Side-chain variants of a minibinder against a LytTR family protein

The site on this target, a LytTR family DNA-binding domain-containing protein from Spirosomataceae, poses a problem of mixed chemistry. Its strands and an adjoining loop place aromatic and aliphatic side chains beside charges of both signs and polar backbone groups. A binder has to cover the nonpolar surface while compensating any polar group that it shields from water.

Target sequence: MESYSSYSVKQATRATAASYSPTLQGTDIAIYIMGQIQWLSPDEITCLEGEGNYTYVYTCRGKRFLVSRTLKSLTEHLNDTFLRVHKSYIVNTGYIVDRIDDDRVIRLVCGKEVVVARRKIKEIAELLNLYQGRISA

Starting binder, 74 residues: QYSPLRLRIMREFAPAIKLAAELARRGQDKAIHKLMKLNKAEFRRRGGSPEDEDELVQVLIDMMNAAEEAAQQQ

This is the structural model for those sequences.
């Protein structure tokens, strides 16, 4: 479908500088469905769940997609609102709705609950306090 | 339109593709990862190249994403 490229055209060029600067603005992630690419904005992502060579990308619409990229590889597309809270989880702090069990578990707007790695609990809690202080203030 | 390689994969791995879609509809994440591992191994045993293996993985993922999205529609 050639005309769909005019709806949400993304540069399919080699992303030399942008791919090395994951904390700036972020870049869209390719999702393959029915032999076509759908581009997913980081702004729509609530969390990422990695398992081996694959990652599930959860969206604010309550859907998820599997990509054949590692969690680490996908980090290059993400921005400052994302935090790696576990070897298997990156969360978008803009979509956190609850902090549970003394900050051991984070609940996202899509209903997904993710575990914070034990050694990261204090660090993540301090970061989330800053984010929530900015929002609540 | 699918490439000749993709069409060959879809023909040769049709049972795996059907199973992957079914597992995705059921949310059977662990079974999906096992299926992916087994079919990559089978592809290599049949002499598949690393470049062509990436296409197998993409075919399986395409079908799983489509199946899961369809199952979530009301």
């Amino acid at each position: 479908m050639e005309s769909y490229s005019s709806y949400s055209v993304k540069q399919a060029t080699r992303a030399t500088a942008a791919s090395y600067s994951p904390t700036l603005q972020g870049t869209d992630i390719a999702i393959y469905i029915m032999g076509q690419i759908q581009w997913l904005s980081p702004d729509e992502i609530t969390c990422l769940e990695g398992e081996g060579n694959y990652t599930y990308v959860y969206t604010c619409r309550g859907k998820r997609f599997l990509v054949s990229r590692t969690l680490k590889s996908l980090t290059e597309h993400l921005n400052d609102t994302f935090l790696r809270v576990h070897k298997s989880y990156i969360v978008n702090t803009g979509y956190i709705v609850d902090r549970i069990d003394d900050d051991r578990v984070i609940r996202l707007v899509c209903g997904k609950e993710v575990v914070v790695a034990r050694r990261k609990i204090k660090e993540i809690a301090e970061l989330l306090n800053l984010y929530q202080g900015r929002i609540s203030a | 339109q699918y490439s000749p390689l993709r069409l060959r994969i879809m023909r040769e791995f049709a049972p795996a593709i059907k199973l992957a879609a079914e597992l995705a509809r059921r949310g059977q994440d662990k079974a999906i990862h096992k299926l992916m591992k087994l079919n990559k191994a089978e592809f290599r045993r049949r002499g598949g190249s690393p470049e062509d293996e990436d296409e197998l993985v993409q075919v399986l993922i395409d079908m799983m994403n489509a199946a899961e999205e369809a199952a979530q529609q009301q």

All structures and binding effects described here are predicted by computation rather than measured. The binder faces the site with its second and third helices. Each trial mutates the parent, meaning the best design so far, and is compared with it.

Trial 1. In terms of predicted binding, aspartate 62 to methionine with glutamine 72 to aspartate is a step backward from the parent. On the binder's third helix, Asp62 rests against target Tyr32 and hydrogen-bonds to the backbone of target Gly35, while Gln72 only grazes the target. The variant has no reliable pose. Methionine cannot reproduce that hydrogen bond, a plausible cost, but either mutation could be responsible.

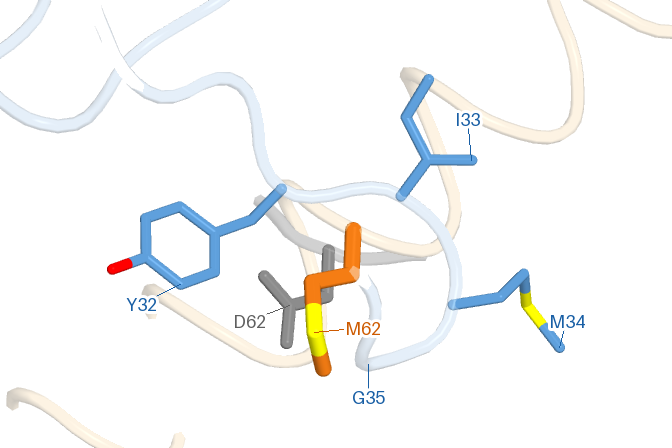
Aspartate 62 to methionine near target Tyr32 and Gly35, with the old side chain in gray, the new one in orange and target residues in blue. In every panel, a dashed line is a polar contact in that particular model; some don't hold up in repeat predictions, and the text doesn't count them.

Trial 2. Per the model, aspartate 62 to tyrosine with glutamine 72 to histidine probably lowers affinity for the target sharply. The binder cannot be placed with confidence. A bulky ring may fit poorly where the small carboxylate meets the target loop at Gly35, although the histidine's share of the loss is unknown.

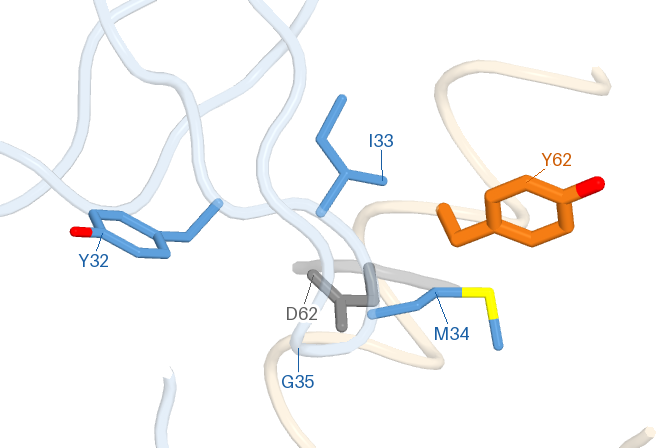
Aspartate 62 to tyrosine, with target Tyr32, Ile33, Met34 and Gly35.

Trial 3. The modelled complex bearing glutamate 68 to aspartate is likely looser than the parent's. Binder Glu68, on the third helix, lies along target Arg64 and forms a salt bridge with it. The variant's geometry is uncertain, but aspartate keeps the charge and is one methylene shorter, which suggests that reach matters here.

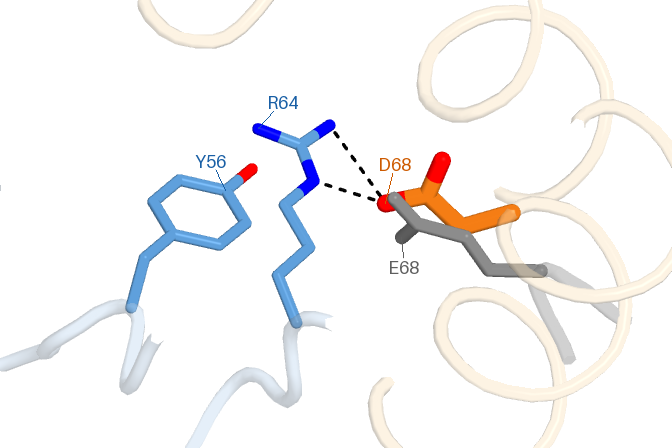
Glutamate 68 to aspartate beside target Tyr56 and Arg64.

Trial 4. Looking at alanine 66 to glycine, the computed binding verdict is neutral. The methyl group of binder Ala66, on the third helix, sits against target Met34, whereas glycine only brushes target Ile33 and Met34. That small contact appears to contribute little, and the parent stays as it is.

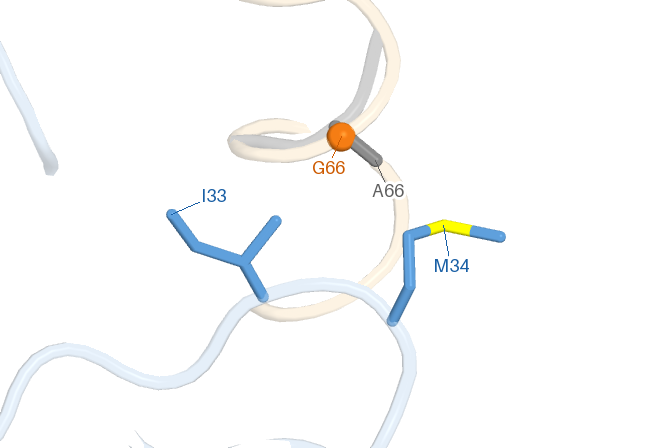
Alanine 66 to glycine next to target Ile33 and Met34.

Trial 5. In terms of predicted binding, lysine 40 to leucine is neither a gain nor a loss. Binder Lys40, on the second helix, skims target Asn53 and Tyr54, and leucine skims only Asn53. A hydrogen bond appears between binder His33 and target Tyr54 without evident benefit. Position 40 seems too peripheral for this exchange to matter, and lysine stays.

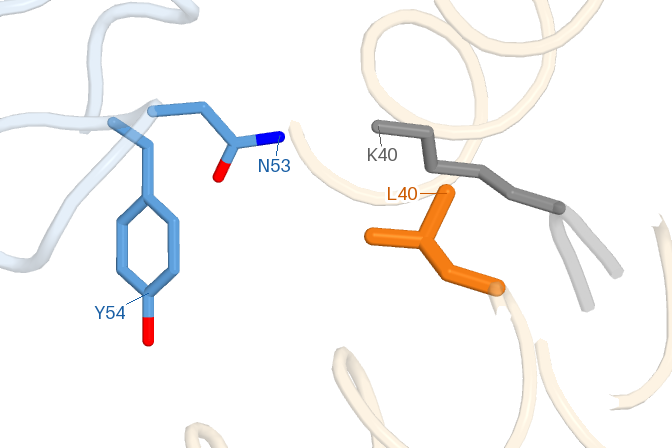
Lysine 40 to leucine, with target Asn53 and Tyr54.

Trial 6. Per the model, aspartate 62 to asparagine probably lowers affinity for the target. No dependable pose shows whether the contacts with target Tyr32 and Gly35 survive. Because this single mutation preserves size and removes charge, it suggests that the carboxylate itself matters, perhaps as the stronger acceptor for a backbone NH.

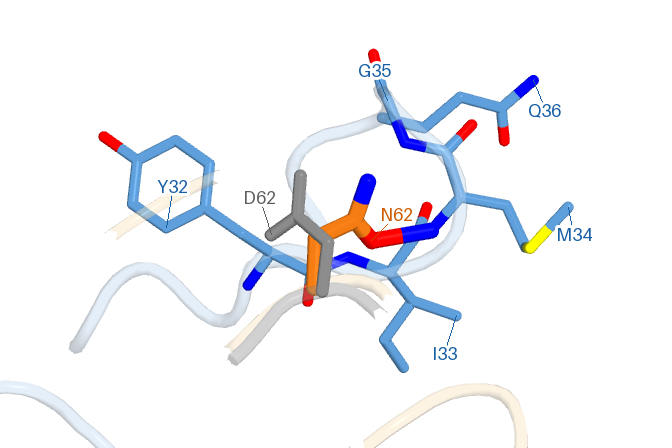
Aspartate 62 to asparagine alongside target residues Tyr32 through Gln36.

Trial 7. The predicted complex bearing isoleucine 61 to methionine is likely far looser than the parent's. Binder Ile61, on the third helix, nestles among target Tyr54, Leu66 and Ser68, and the variant has no well-defined placement. Methionine is also nonpolar but is unbranched and flexible, so hydrophobicity alone seems insufficient at this spot.

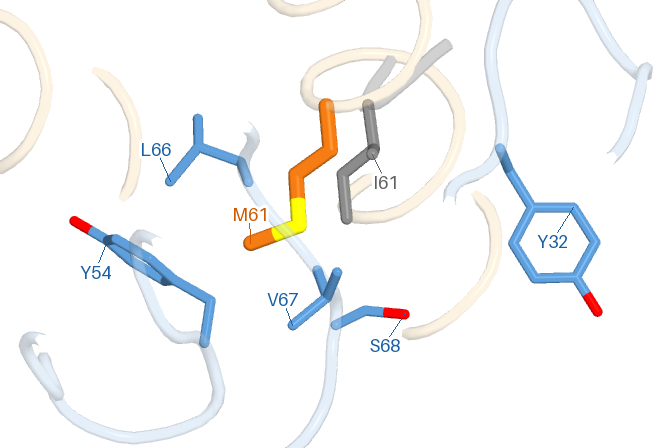
Isoleucine 61 to methionine, with target Tyr54, Leu66 and Ser68.

Trial 8. For isoleucine 61 to glutamine, the computed binding verdict is strongly unfavorable. Again no trustworthy pose emerges. Glutamine gives up isoleucine's compact shape and would bring a polar amide against target Tyr54 and Leu66, where it could lose its water without finding replacement partners.

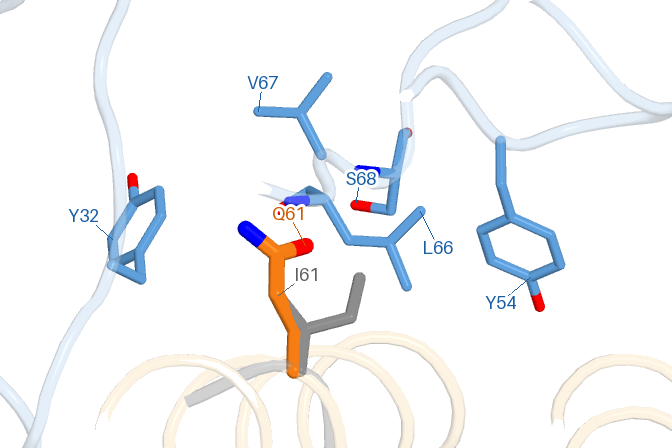
Isoleucine 61 to glutamine, laid onto the parent's pose, with target Tyr54, Leu66 and Ser68.

Trial 9. In terms of modelled binding, glutamine 72 to phenylalanine is level with the parent. Near the end of the binder's third helix, Gln72 makes glancing contact with target Gly62, Lys63 and Arg64, while the ring settles against target Arg61, Gly62 and Lys63. Binder Asp29 also comes close to the like-charged target Glu51. That repulsion may offset the packing, or this edge may simply matter little. The mutation is not kept.

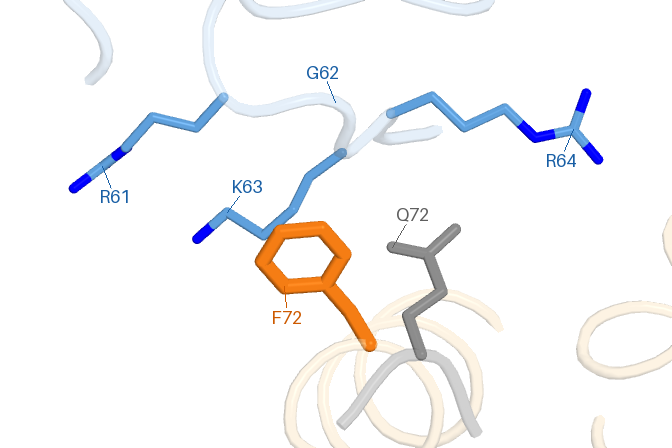
Glutamine 72 to phenylalanine near target Arg61, Gly62, Lys63 and Arg64.

Trial 10. Per the model, asparagine 65 to tyrosine probably causes a large drop in affinity. From the third helix, binder Asn65 hydrogen-bonds to the backbone of target Tyr32 and Leu66 and touches target Ile33 and Phe65. The variant's placement is unresolved. A long phenol presumably cannot stand in for a short amide so close to the target's main chain.

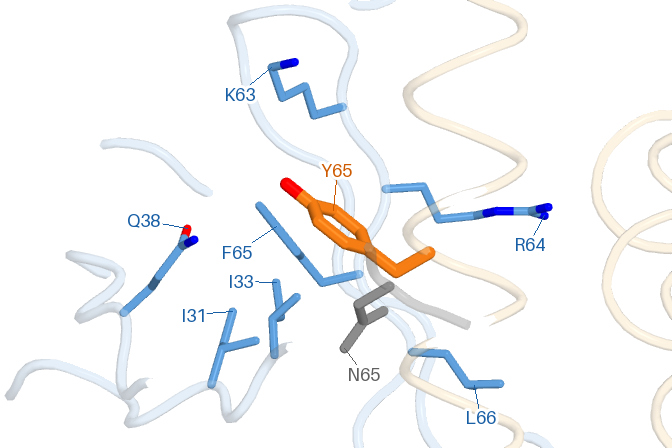
Asparagine 65 to tyrosine, with target Ile33, Phe65 and Leu66.

Trial 11. With glutamate 69 to lysine, the computed complex is likely looser than the parent's. Binder Glu69, on the third helix, forms a salt bridge with target Lys63. The new contacts cannot be read reliably, but reversing the charge would be expected to turn that attraction into repulsion. The starting design remains the parent.

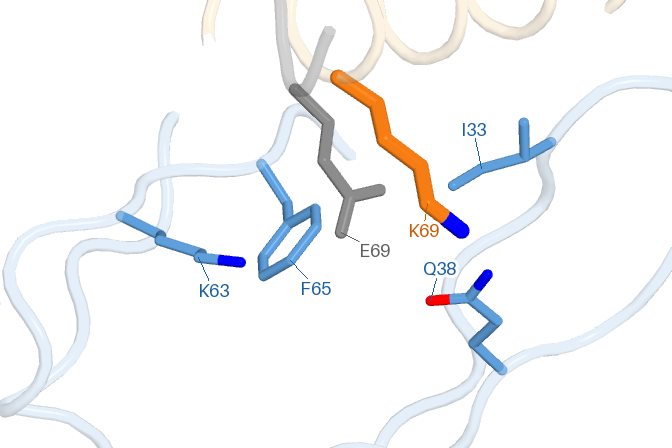
Glutamate 69 to lysine beside target Lys63 and Phe65.

Trial 12. Looking at histidine 33 to lysine with isoleucine 61 to phenylalanine, the predicted binding verdict is unfavorable. Binder His33, on the second helix, touches and hydrogen-bonds to target Glu51, and binder Ile61 fits against target Tyr54, Leu66 and Ser68. The variant yields no convincing pose. Losing isoleucine's shape would agree with trials 7 and 8, but the effect of the lysine cannot be separated.

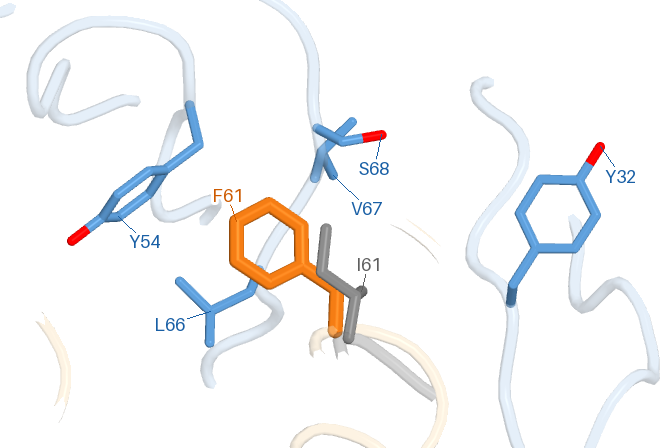
Isoleucine 61 to phenylalanine near target Tyr54, Leu66 and Ser68.

Trial 13. In terms of predicted binding, methionine 64 to tryptophan is an improvement over the parent. At this third-helix position both side chains lean on target Leu66, and the variant adds a backbone hydrogen bond between binder Asp29 and target Tyr56. A broad, rigid ring may cover the leucine better than a flexible chain does. Trp64 is carried forward in the new parent.

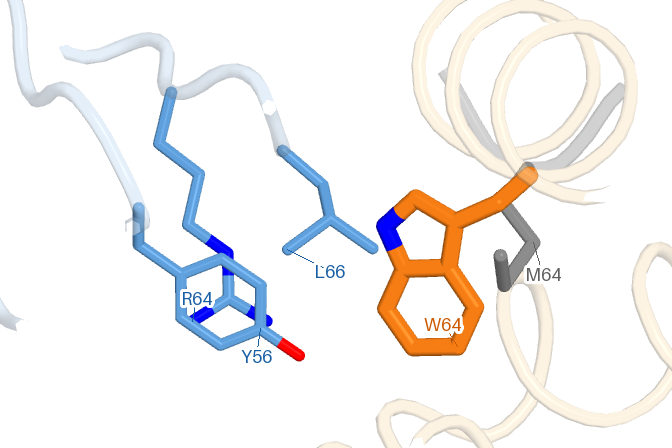
Methionine 64 to tryptophan, with target Tyr56, Arg64 and Leu66.

Trial 14. Per the model, asparagine 65 to leucine probably lowers affinity by a wide margin. In this parent, binder Asn65 still hydrogen-bonds to the backbone of target Tyr32 and Leu66 and lies against target Phe65. The variant cannot be positioned with any certainty. Leucine is similar in size but has no polar side-chain atoms, which points to lost hydrogen bonding as the cost.

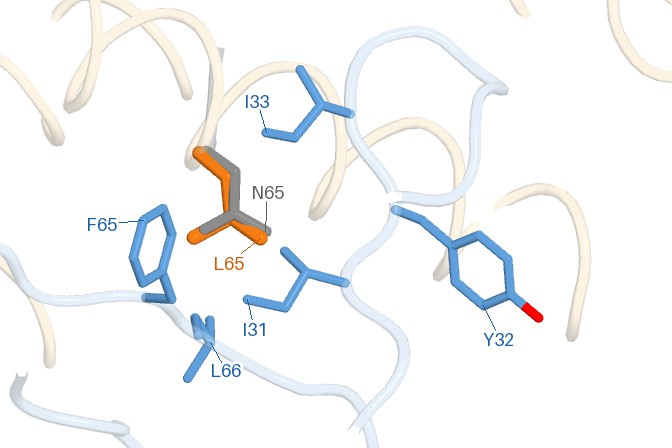
Asparagine 65 to leucine beside target Tyr32, Phe65 and Leu66.

Trial 15. The modelled complex bearing asparagine 65 to methionine is likely looser than the parent's. Methionine lies against target Phe65 and Leu66, but the amide's hydrogen bonds to the backbone are gone, as is the contact between binder Ala66 and target Met34. Flexibility may explain why it fares less badly than leucine or tyrosine. Asparagine stays.

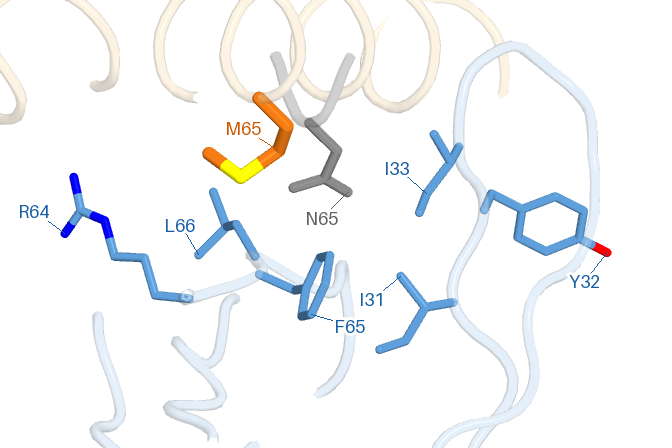
Asparagine 65 to methionine, with target Tyr32, Phe65 and Leu66.

Trial 16. For isoleucine 32 to phenylalanine with valine 59 to isoleucine, the computed binding verdict is strongly favorable. Binder residue 32, on the second helix, contacts target Leu66 before and after, while residue 59, on the third, has no persistent target contact in either form. Binder His33 gains packing against target Tyr56 and Leu66 and a hydrogen bond to Tyr56. The backbone hydrogen bonds linking binder Asp29 to target Tyr56 and binder Asn65 to target Tyr32 disappear. The ring may seat the second helix more snugly, but neither mutation is tested alone, so credit belongs to the pair. Both enter the parent.

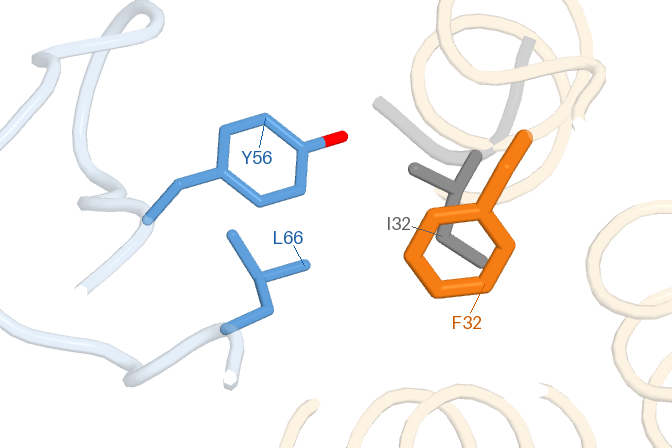
Isoleucine 32 to phenylalanine next to target Tyr56 and Leu66.

Trial 17. In terms of predicted binding, tryptophan 64 to phenylalanine is neither a gain nor a loss. The smaller ring keeps the contact with target Leu66 and also meets target Tyr56. Binder Asn65 regains its hydrogen bond to the backbone of target Tyr32, and binder Gln72 comes to rest on target Lys63, yet these additions bring no net advantage. Either aromatic residue appears to serve, and Trp64 stays.

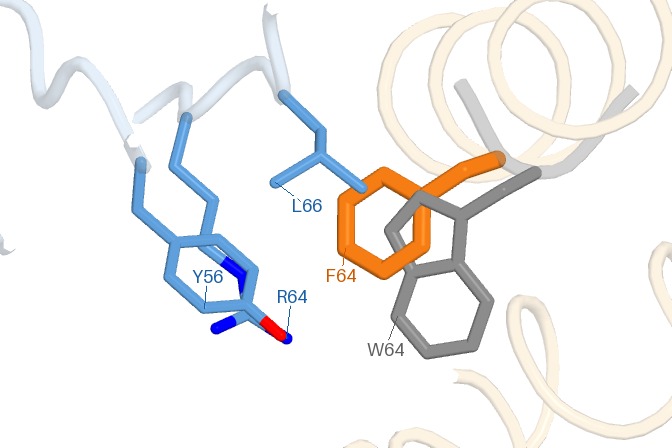
Tryptophan 64 to phenylalanine, with target Tyr56, Arg64 and Leu66.

Trial 18. Per the model, asparagine 65 to phenylalanine probably weakens affinity greatly. The parent's Asn65 touches target Phe65 and Leu66 and hydrogen-bonds to the Leu66 backbone. No credible pose is obtained for the variant. Like the other replacements here, phenylalanine removes the amide, and its rigid bulk may also crowd the strand.

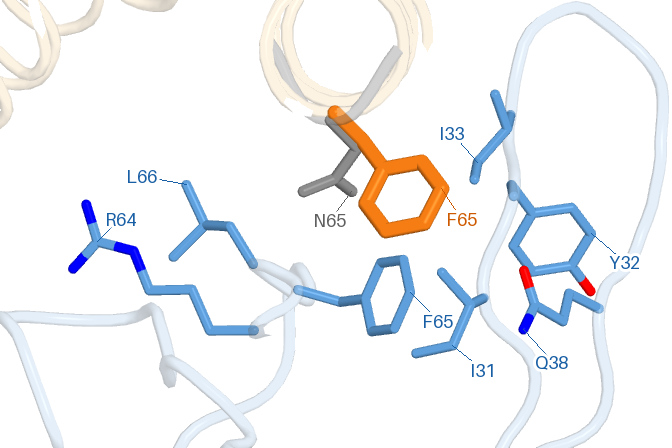
Asparagine 65 to phenylalanine, laid onto the parent's pose, with target Tyr32, Phe65 and Leu66.

Trial 19. The predicted complex bearing histidine 33 to phenylalanine is likely tighter than the parent's. Both rings contact target Glu51, Tyr54, Tyr56 and Leu66. Phenylalanine gives up histidine's hydrogen bond to Tyr56, and binder Asp29 no longer packs against that tyrosine. In these largely aromatic and aliphatic surroundings, burying a nonpolar ring plausibly outweighs the lost bond. Phe33 is kept.

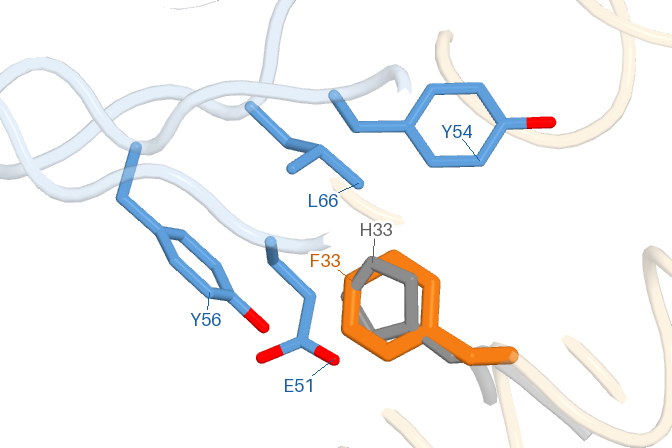
Histidine 33 to phenylalanine among target Glu51, Tyr54, Tyr56 and Leu66.

The best design overall is the variant from trial 19, which combines isoleucine 32 to phenylalanine, histidine 33 to phenylalanine, valine 59 to isoleucine and methionine 64 to tryptophan. It is predicted to bind far better than the starting design, and its interface is modelled with confidence.

Final binder: QYSPLRLRIMREFAPAIKLAAELARRGQDKAFFKLMKLNKAEFRRRGGSPEDEDELVQILIDMWNAAEEAAQQQ

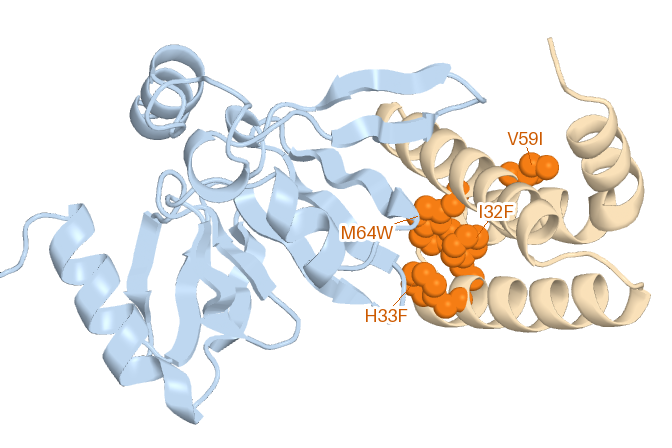
The whole final complex, with the target in pale blue, the binder in pale orange and the side chains that differ from the start as orange spheres.

Against this target, the predictions favor a nonpolar cluster over its Leu66, Tyr54 and Tyr56. The binder supplies phenylalanine at 33, tryptophan or phenylalanine at 64, and phenylalanine at 32, the last supported only in combination with Ile59. Compact, branched isoleucine is preferred at 61. Binder Met36 and Gln58 also contact target Tyr54 and Tyr32, respectively, but are untested.

Around that cluster, the predictions favor closely matched polar groups on the binder: asparagine at 65 for the backbone of target Leu66, aspartate at 62 for the backbone of target Gly35, and glutamates at 68 and 69 for target Arg64 and Lys63. Binder Asp29, also untested, pairs with target Tyr56 and Arg64. Binder positions 40, 66 and 72 tolerate the single mutations tried but gain nothing from them. The changes to avoid, by these predictions, are hydrophobic or aromatic residues at 65, flexible or polar ones at 61, loss of the carboxylate at 62, a shorter acid at 68 and a positive charge at 69.